An arginine on one of the helices of a DUF4160 domain-containing protein from Phycisphaerae offered this design run its most distinctive landmark: a long, positively charged side chain beside a patch of mostly nonpolar residues. The binder aimed at that site was a 118-residue nanobody.

Target sequence: MPVVFRVGSLVFYFYSNEGNEPPHIHVRKGKGENESVGKWWLADGSSVFAEGFTNAELRTIRSTVLTRRQELIDAWNTHFSN

Starting nanobody: QVQLVETGGGLVQPGGSLKLSCAASGSTSSIYSMGWYRQAPGKQRELVATMIGDRPIISEDSVKGRFTISRDNAKNTVYLQMNSLKPEDTAVYYCNALDIGRRVYDYWGQGTQVTVSS

In silico complex, binder last:
């Protein structure tokens, strides 16, 4: 599954099979029992779900989705669109 | 292609109101969201409000209760009603449309200046 970029310990990535959904990004931190995971819409930076993140991490994720929106759109098009 | 035309900006006194309009034209059938961002001098562009389908999204507590977004589907137009305007609302307001056709495209208007000053 393609990683788009990292912000500190936060990994921003896509799943290969979600190209028919509205544009979004998955974010994870850690592994195993301590893994944090979530999904955000690019249109408004709202979460579909978010588990295990601190409030500071959630603010960083939303800010990142909104401020690096064009980078995320370009990566989405490269991965899913022709 | 989608073209966005903003109108409604201007100079207004604190406490005043403005209504911004953004009309979309061209190939508009796959527009997913339409809304408003703003950029004050020296600041990053920030989301103010957007419509996703019939759902209005207001981004910041600082505008909540003062700004309302609405749309007219027959005209492919979104409106931003701005009430109780404050000097900190001074910015260039940009219309944005996210088109999710075969490729995802982010369309931006040229911007309209809103200035809140005595």

Residues are numbered sequentially along each chain, not by an antibody scheme. All structures and outcomes here were computed, not measured in experiments.

That arginine, the target's Arg69, began hydrogen-bonded to the binder's Tyr37 and Asn96 and salt-bridged to its Asp106. The binder's CDR3 also reached the target's Pro23, Ala43, Ile73 and Asn77, while CDR2 rested against the target's Asp44.

## Trial 1: Positions 32, 57 and 98

The first trial combined p.Tyr32Asp, p.Ile57Tyr and p.Leu98Val. In CDR1, Tyr32 had lain against the target's Pro22 and Ala43, while CDR2's Ile57 met its Asp44 and CDR3's Leu98 its Ala43. The variant showed poorer predicted binding than the starting design. It had no reliable docked position, and no single substitution could be blamed.

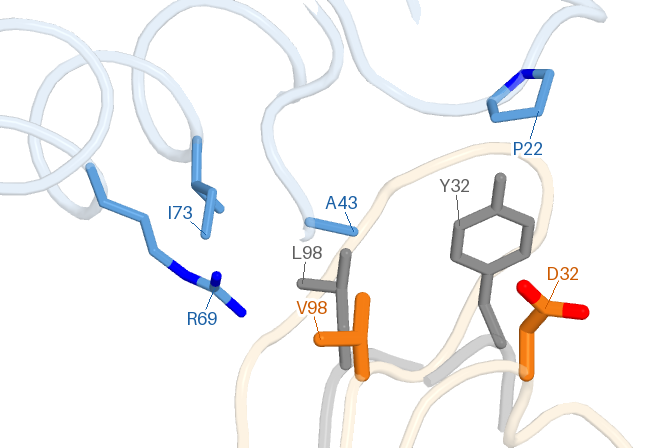
Substitutions p.Tyr32Asp and p.Leu98Val overlaid on the earlier pose, with old side chains gray, new ones orange, and target residues Pro22, Ala43, Arg69 and Ile73 blue. Here and below, any dashes link polar atoms that lie close in one sampled model; some don't hold up in repeat predictions, and the text doesn't count them.

## Trial 2: Methionine at 98

Next, p.Leu98Met alone replaced the leucine touching the target's Ala43. Against the starting design, it was predicted to make a better binder, and it became the current lead. Methionine kept Ala43 and also reached the target's Pro23, Leu42 and Ile73, although the binder's Val104 lost contact with the target's Trp76. The longer, unbranched side chain probably fitted further into this nonpolar patch.

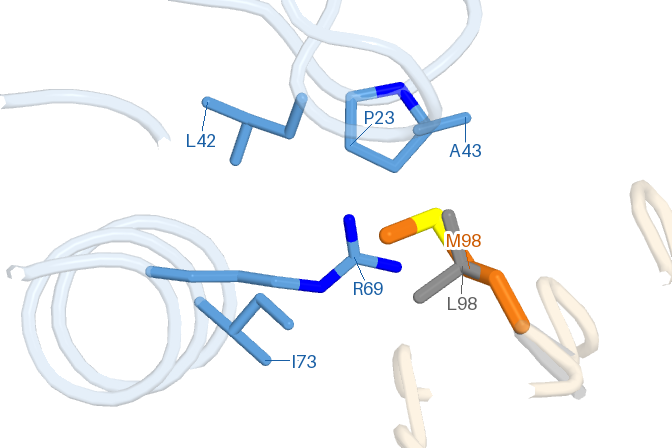
Substitution p.Leu98Met among the target's Pro23, Leu42, Ala43 and Ile73.

## Trial 3: Isoleucine at 98

Then p.Met98Ile exchanged that methionine, with its reach across the patch, for a branched residue. This weakened predicted binding, so methionine stayed. Isoleucine touched the target's Ala43 and Arg69 but missed Pro23, Leu42 and Ile73. Since leucine had also fallen short, length and flexibility seemed to matter beyond being hydrophobic.

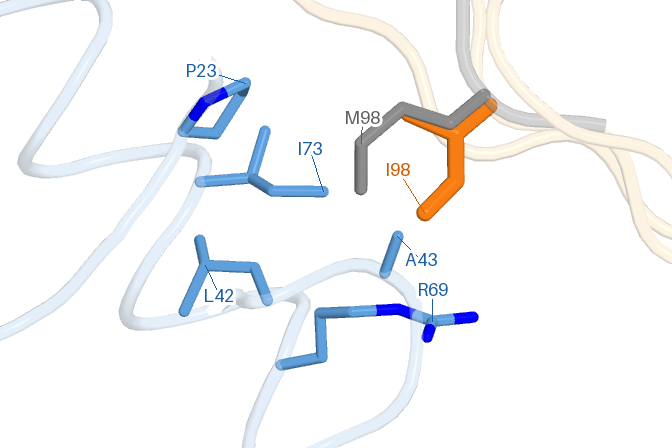
Substitution p.Met98Ile with the target's Pro23, Leu42, Ala43, Arg69 and Ile73.

## Trial 4: Arginine at 33

In CDR1, p.Ser33Arg replaced a serine that only grazed the target's Ala43. Scoring suggested much poorer binding, and the variant was dropped. No dependable pose emerged, so the cause remained uncertain. Arginine may have been too large for the space, with its charge unwelcome near the target's Arg69.

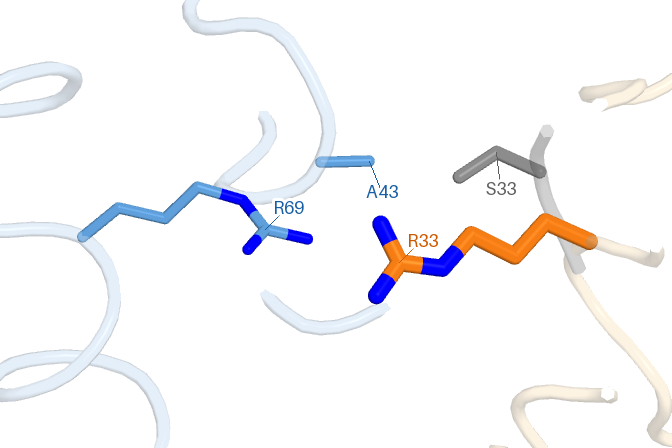
Substitution p.Ser33Arg near the target's Ala43 and Arg69.

## Trial 5: Serine at 57

In the current lead, CDR2's Ile57 merely brushed the target's Asp44, and p.Ile57Ser made it small and polar. The variant showed better predicted binding and was carried forward.

Serine hardly touched Asp44 either, but contacts changed elsewhere. The binder's Leu47 gained the target's Leu66, Thr50 met its Asp44, and Ser59 hydrogen-bonded to its Arg62. Meanwhile the binder's Gln44 left the target's Thr67, and Tyr37 lost a hydrogen bond to the target's Ala43 backbone. Removing bulk may have let this face settle more closely.

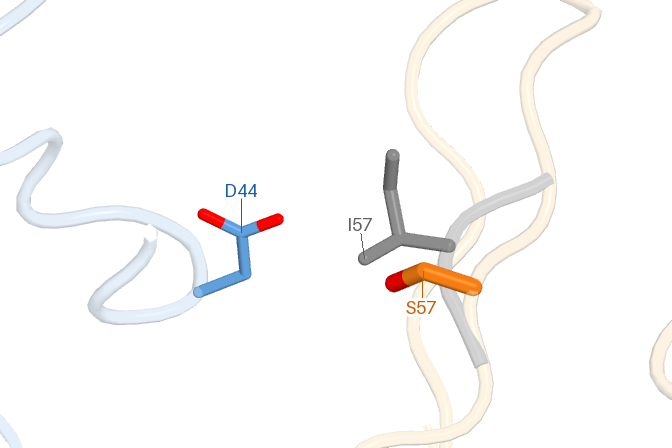
Substitution p.Ile57Ser beside the target's Asp44.

## Trial 6: Positions 99, 103 and 106

Three CDR3 charges were removed by p.Asp99Ala, p.Arg103Leu and p.Asp106Leu. Asp99 had no stable partner, Arg103 leaned on the target's Asn77, and Asp106 touched its Ile73 and formed the salt bridge with Arg69. Against the current lead, the trio was predicted to give a better binder, and all three were kept.

Ala99 made no lasting contact, Leu103 retained Asn77, and Leu106 lay against the target's Arg69, Gln70 and Ile73. The binder's Ile52 also picked up the target's Ala43. Leucine can nestle against the hydrocarbon portion of an arginine without the cost of stripping water from a charge of its own. That may have helped, though the gain belonged to the set.

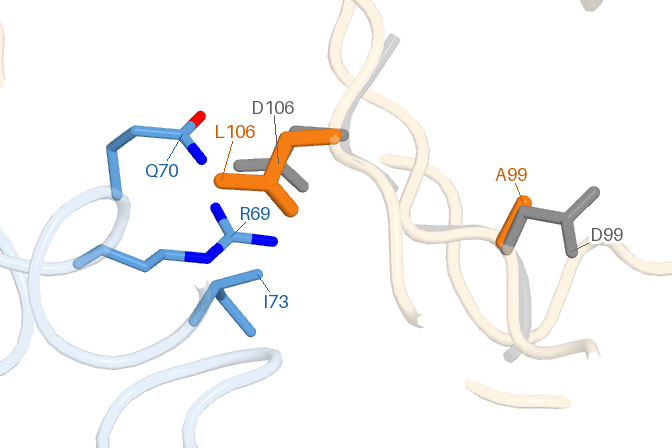
Substitutions p.Asp106Leu and p.Asp99Ala with the target's Arg69, Gln70 and Ile73.

## Trial 7: Positions 52, 102 and 104

This trial joined p.Ile52Tyr, p.Arg102His and p.Val104His. Ile52 had rested on the target's Ala43 and Asp44, and Arg102 had no steady contact by this stage. Val104 sat against the target's Pro23 and Ile73, with a backbone hydrogen bond to its Asn77. The combination greatly weakened predicted binding and was discarded. The complex could not be modelled with confidence; rings at 52 or 104 may have crowded the interface.

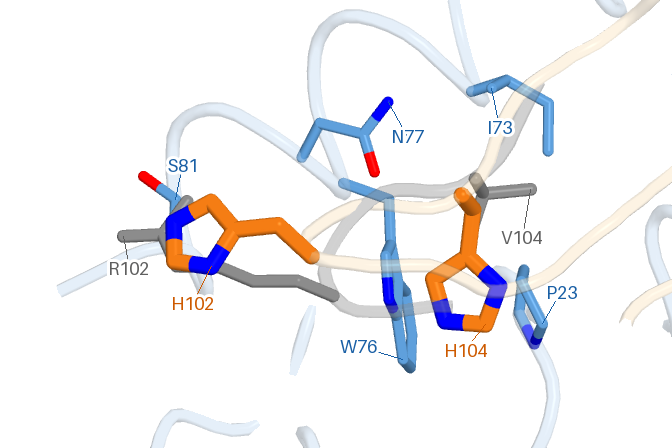
Substitutions p.Val104His and p.Arg102His near the target's Pro23, Ile73, Trp76, Asn77 and Ser81.

## Trial 8: Lysine at 102

With p.Arg102Lys, the binder's unpartnered arginine gave way to another positive residue. Scoring suggested essentially unchanged binding, and the current lead stood. Lysine found no regular partner either, which likely explained the indifference, although the binder's Ile52 slipped off the target's Ala43.

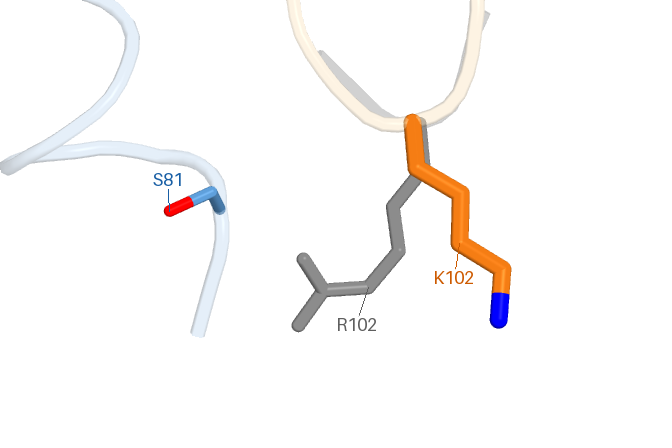
Substitution p.Arg102Lys near the target's Ser81.

## Trial 9: Alanine at 33

The substitution p.Ser33Ala removed the hydroxyl from the serine skimming the target's Ala43. The variant showed about the same predicted binding and was not adopted. Alanine made similarly faint contact, suggesting that the hydroxyl contributed little.

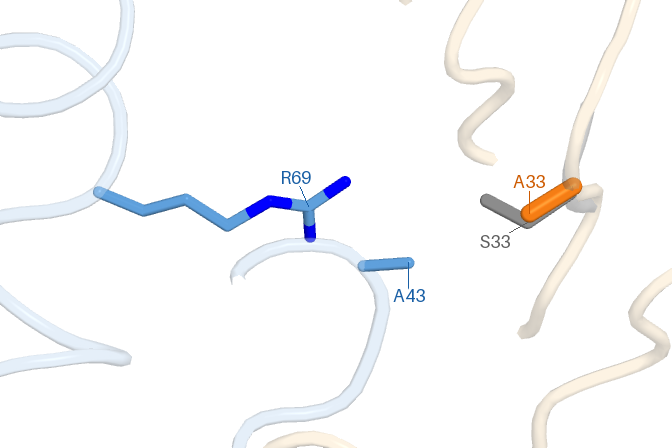
Substitution p.Ser33Ala beside the target's Ala43 and Arg69.

## Trial 10: Glycine at 96

At the base of CDR3, p.Asn96Gly deleted a side chain that hydrogen-bonded to the target's Arg69. Against the current lead, predicted binding was little different, and asparagine remained. The bond vanished, as did contacts from the binder's Ile52 to the target's Ala43 and from Leu106 to its Gln70. The bond was apparently worth little overall, perhaps because water could take its place.

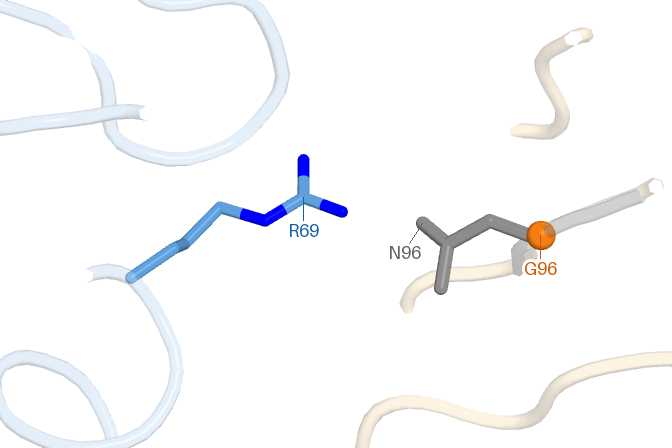
Substitution p.Asn96Gly next to the target's Arg69.

## Trial 11: Tyrosine at 33

Here p.Ser33Tyr put an aromatic ring where serine had scarcely met the target's Ala43. It weakened predicted binding and was set aside. Tyrosine did press against Ala43, but the binder's Ile52 lost its hold on that residue. With alanine tolerated and both arginine and tyrosine disfavored, the position probably had room only for something small.

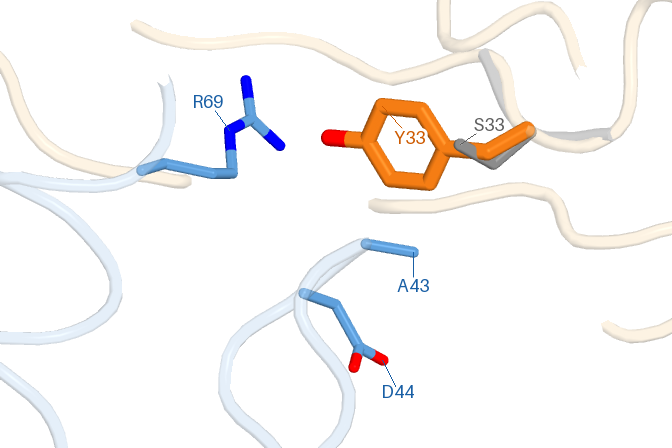
Substitution p.Ser33Tyr with the target's Ala43, Asp44 and Arg69.

## Trial 12: Glutamine at 103

The binder's Leu103 rested on the target's Asn77, and p.Leu103Gln made it polar. Scoring suggested much the same binding, so leucine stayed. Glutamine kept the contact, as arginine had earlier, implying that this spot did not require a hydrophobic residue.

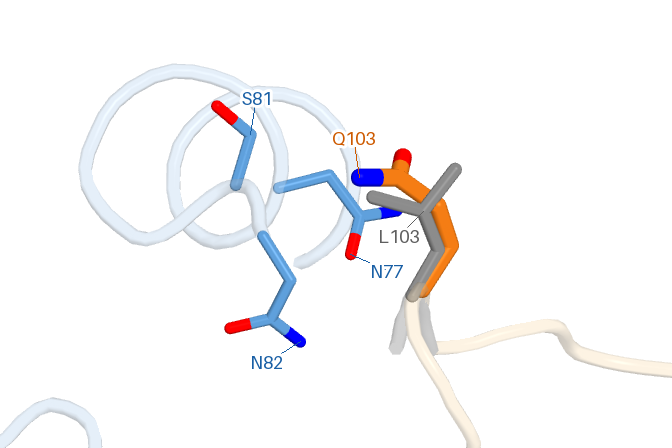
Substitution p.Leu103Gln near the target's Asn77, Ser81 and Asn82.

## Trial 13: Positions 33, 52 and 106

Next came p.Ser33Pro, p.Ile52Phe and p.Leu106Phe together. Ser33 had been at the fringe of the target's Ala43, Ile52 against its Ala43 and Asp44, and Leu106 along its Arg69, Gln70 and Ile73. The variant showed far poorer predicted binding and was dropped. It lacked a credible pose. Proline might have distorted CDR1, or either phenylalanine might have been too bulky.

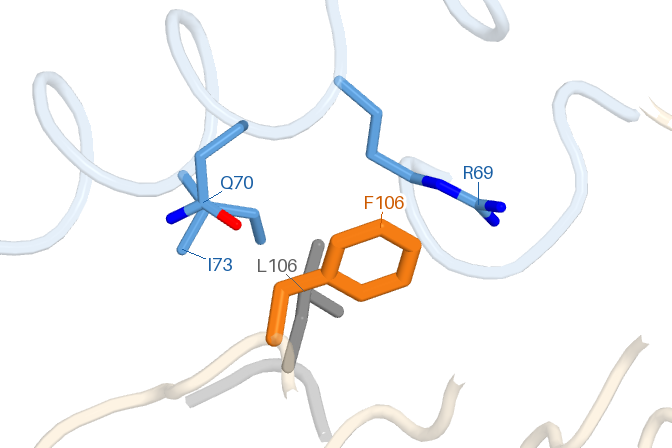
Substitution p.Leu106Phe against the target's Arg69, Gln70 and Ile73.

## Trial 14: Positions 32, 52 and 96

This set comprised p.Tyr32Gln, p.Ile52Asn and p.Asn96Ala. Tyr32 had covered the target's Pro22 and Ala43, Ile52 its Ala43 and Asp44, and Asn96 had bonded to its Arg69. Against the current lead, the result was predicted to be a much poorer binder and was not kept.

The pose shifted. Asn52 hydrogen-bonded to the target's Asp44, but Gln32 retained only a glancing touch on Ala43, and Ala96 had no steady partner. The binder's Leu47 also lost the target's Asp44, and Leu106 its Gln70. Because glycine had been tolerated at 96, lost nonpolar packing at 32 and 52 seemed the likelier cause.

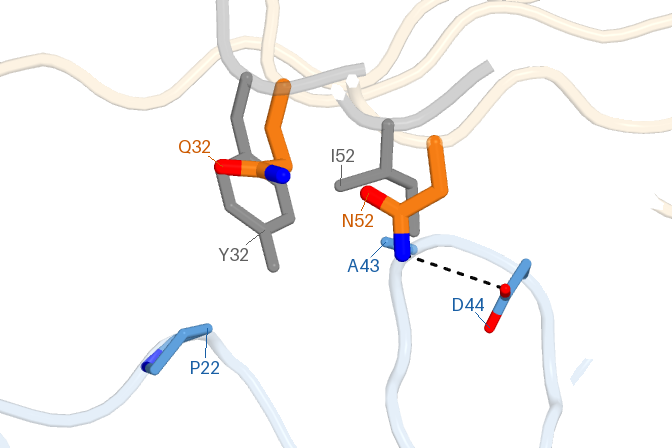
Substitutions p.Ile52Asn and p.Tyr32Gln with the target's Pro22, Ala43 and Asp44.

## Trial 15: Histidine at 96

With p.Asn96His, a ring replaced the amide bonded to the target's Arg69. This weakened predicted binding, leaving the current lead in place. Histidine still made the hydrogen bond, so the contacts did not explain the decline. Given glycine's neutral result, extra bulk was a plausible cause.

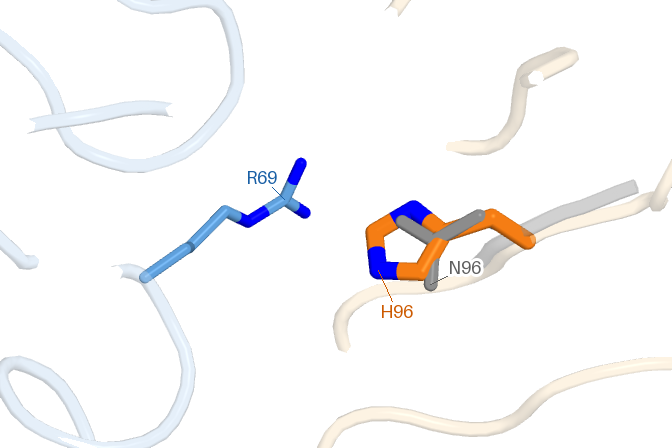
Substitution p.Asn96His beside the target's Arg69.

## Trial 16: Isoleucine at 104

The substitution p.Val104Ile added one carbon to the valine lying against the target's Pro23 and Ile73, whose backbone bonded to Asn77. Scoring suggested poorer binding, and valine stayed. Isoleucine kept those interactions and even reached the target's Trp76, so no lost contact accounted for the result. It may have overfilled a snug space.

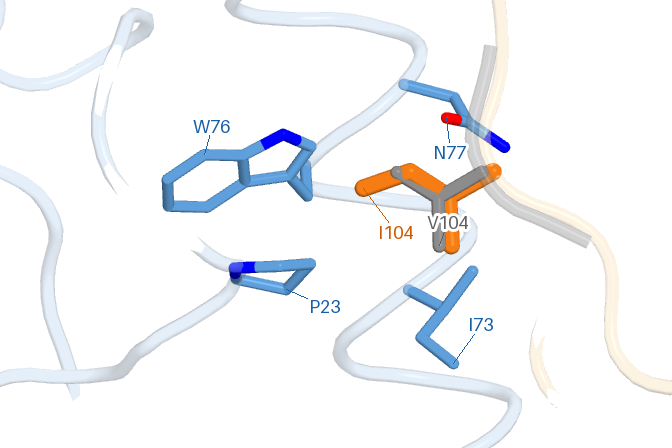
Substitution p.Val104Ile among the target's Pro23, Ile73, Trp76 and Asn77.

## Trial 17: Leucine at 102

In p.Arg102Leu, the binder's arginine, still without a steady partner, became nonpolar. The variant showed roughly unchanged predicted binding and was not taken up. Like lysine, leucine formed no persistent contact, suggesting that neither charge nor hydrophobicity mattered much there.

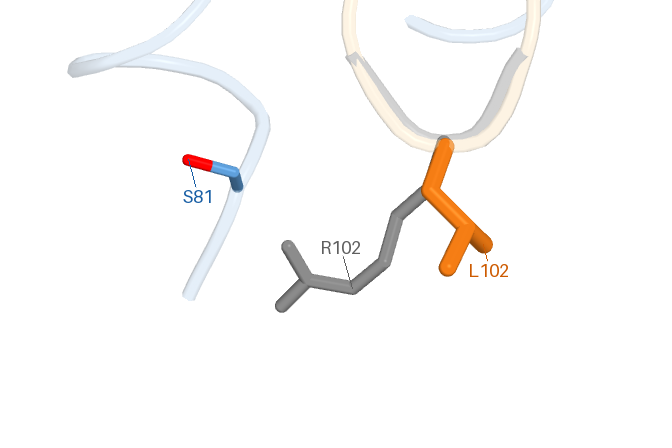
Substitution p.Arg102Leu near the target's Ser81.

## What this target wants

The best design was the one from trial 6, carrying p.Ile57Ser, p.Leu98Met, p.Asp99Ala, p.Arg103Leu and p.Asp106Leu. It was predicted to bind far better than the starting nanobody, with a confidently modelled interface.

Final sequence: QVQLVETGGGLVQPGGSLKLSCAASGSTSSIYSMGWYRQAPGKQRELVATMIGDRPSISEDSVKGRFTISRDNAKNTVYLQMNSLKPEDTAVYYCNAMAIGRLVYLYWGQGTQVTVSS

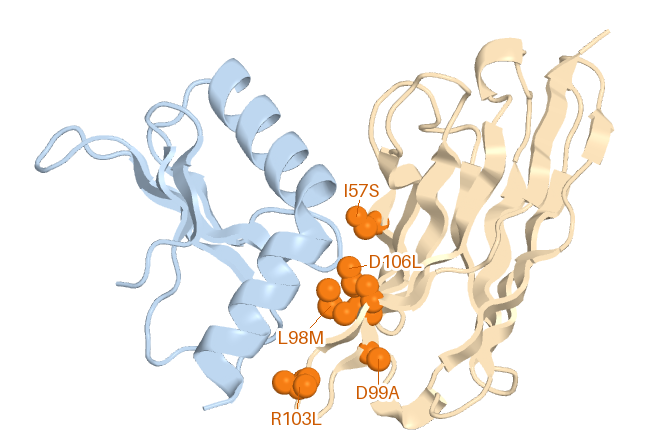
The whole final complex, with the target pale blue, the binder pale orange and side chains that differ from the start as orange spheres.

The predictions favored well-fitted nonpolar side chains in CDR3: flexible methionine at 98 against the target's Pro23, Leu42 and Ala43, and compact valine at 104 against its Pro23 and Ile73. Leucine at 106, introduced alongside two other substitutions, lay along the target's Arg69, where a salt bridge appeared unnecessary. The binder's Tyr37 kept its hydrogen bond to that arginine.

Around the target's Ala43 and Asp44, the predictions favored serine over isoleucine at binder position 57 and a small residue at 33. They also supported keeping Tyr32 and Ile52, though these were only ever changed in combinations. Positions 102 and 103 were forgiving. The main thing to avoid was added bulk at 33, 96 and 104, where larger residues lowered predicted binding even when they kept or gained a contact.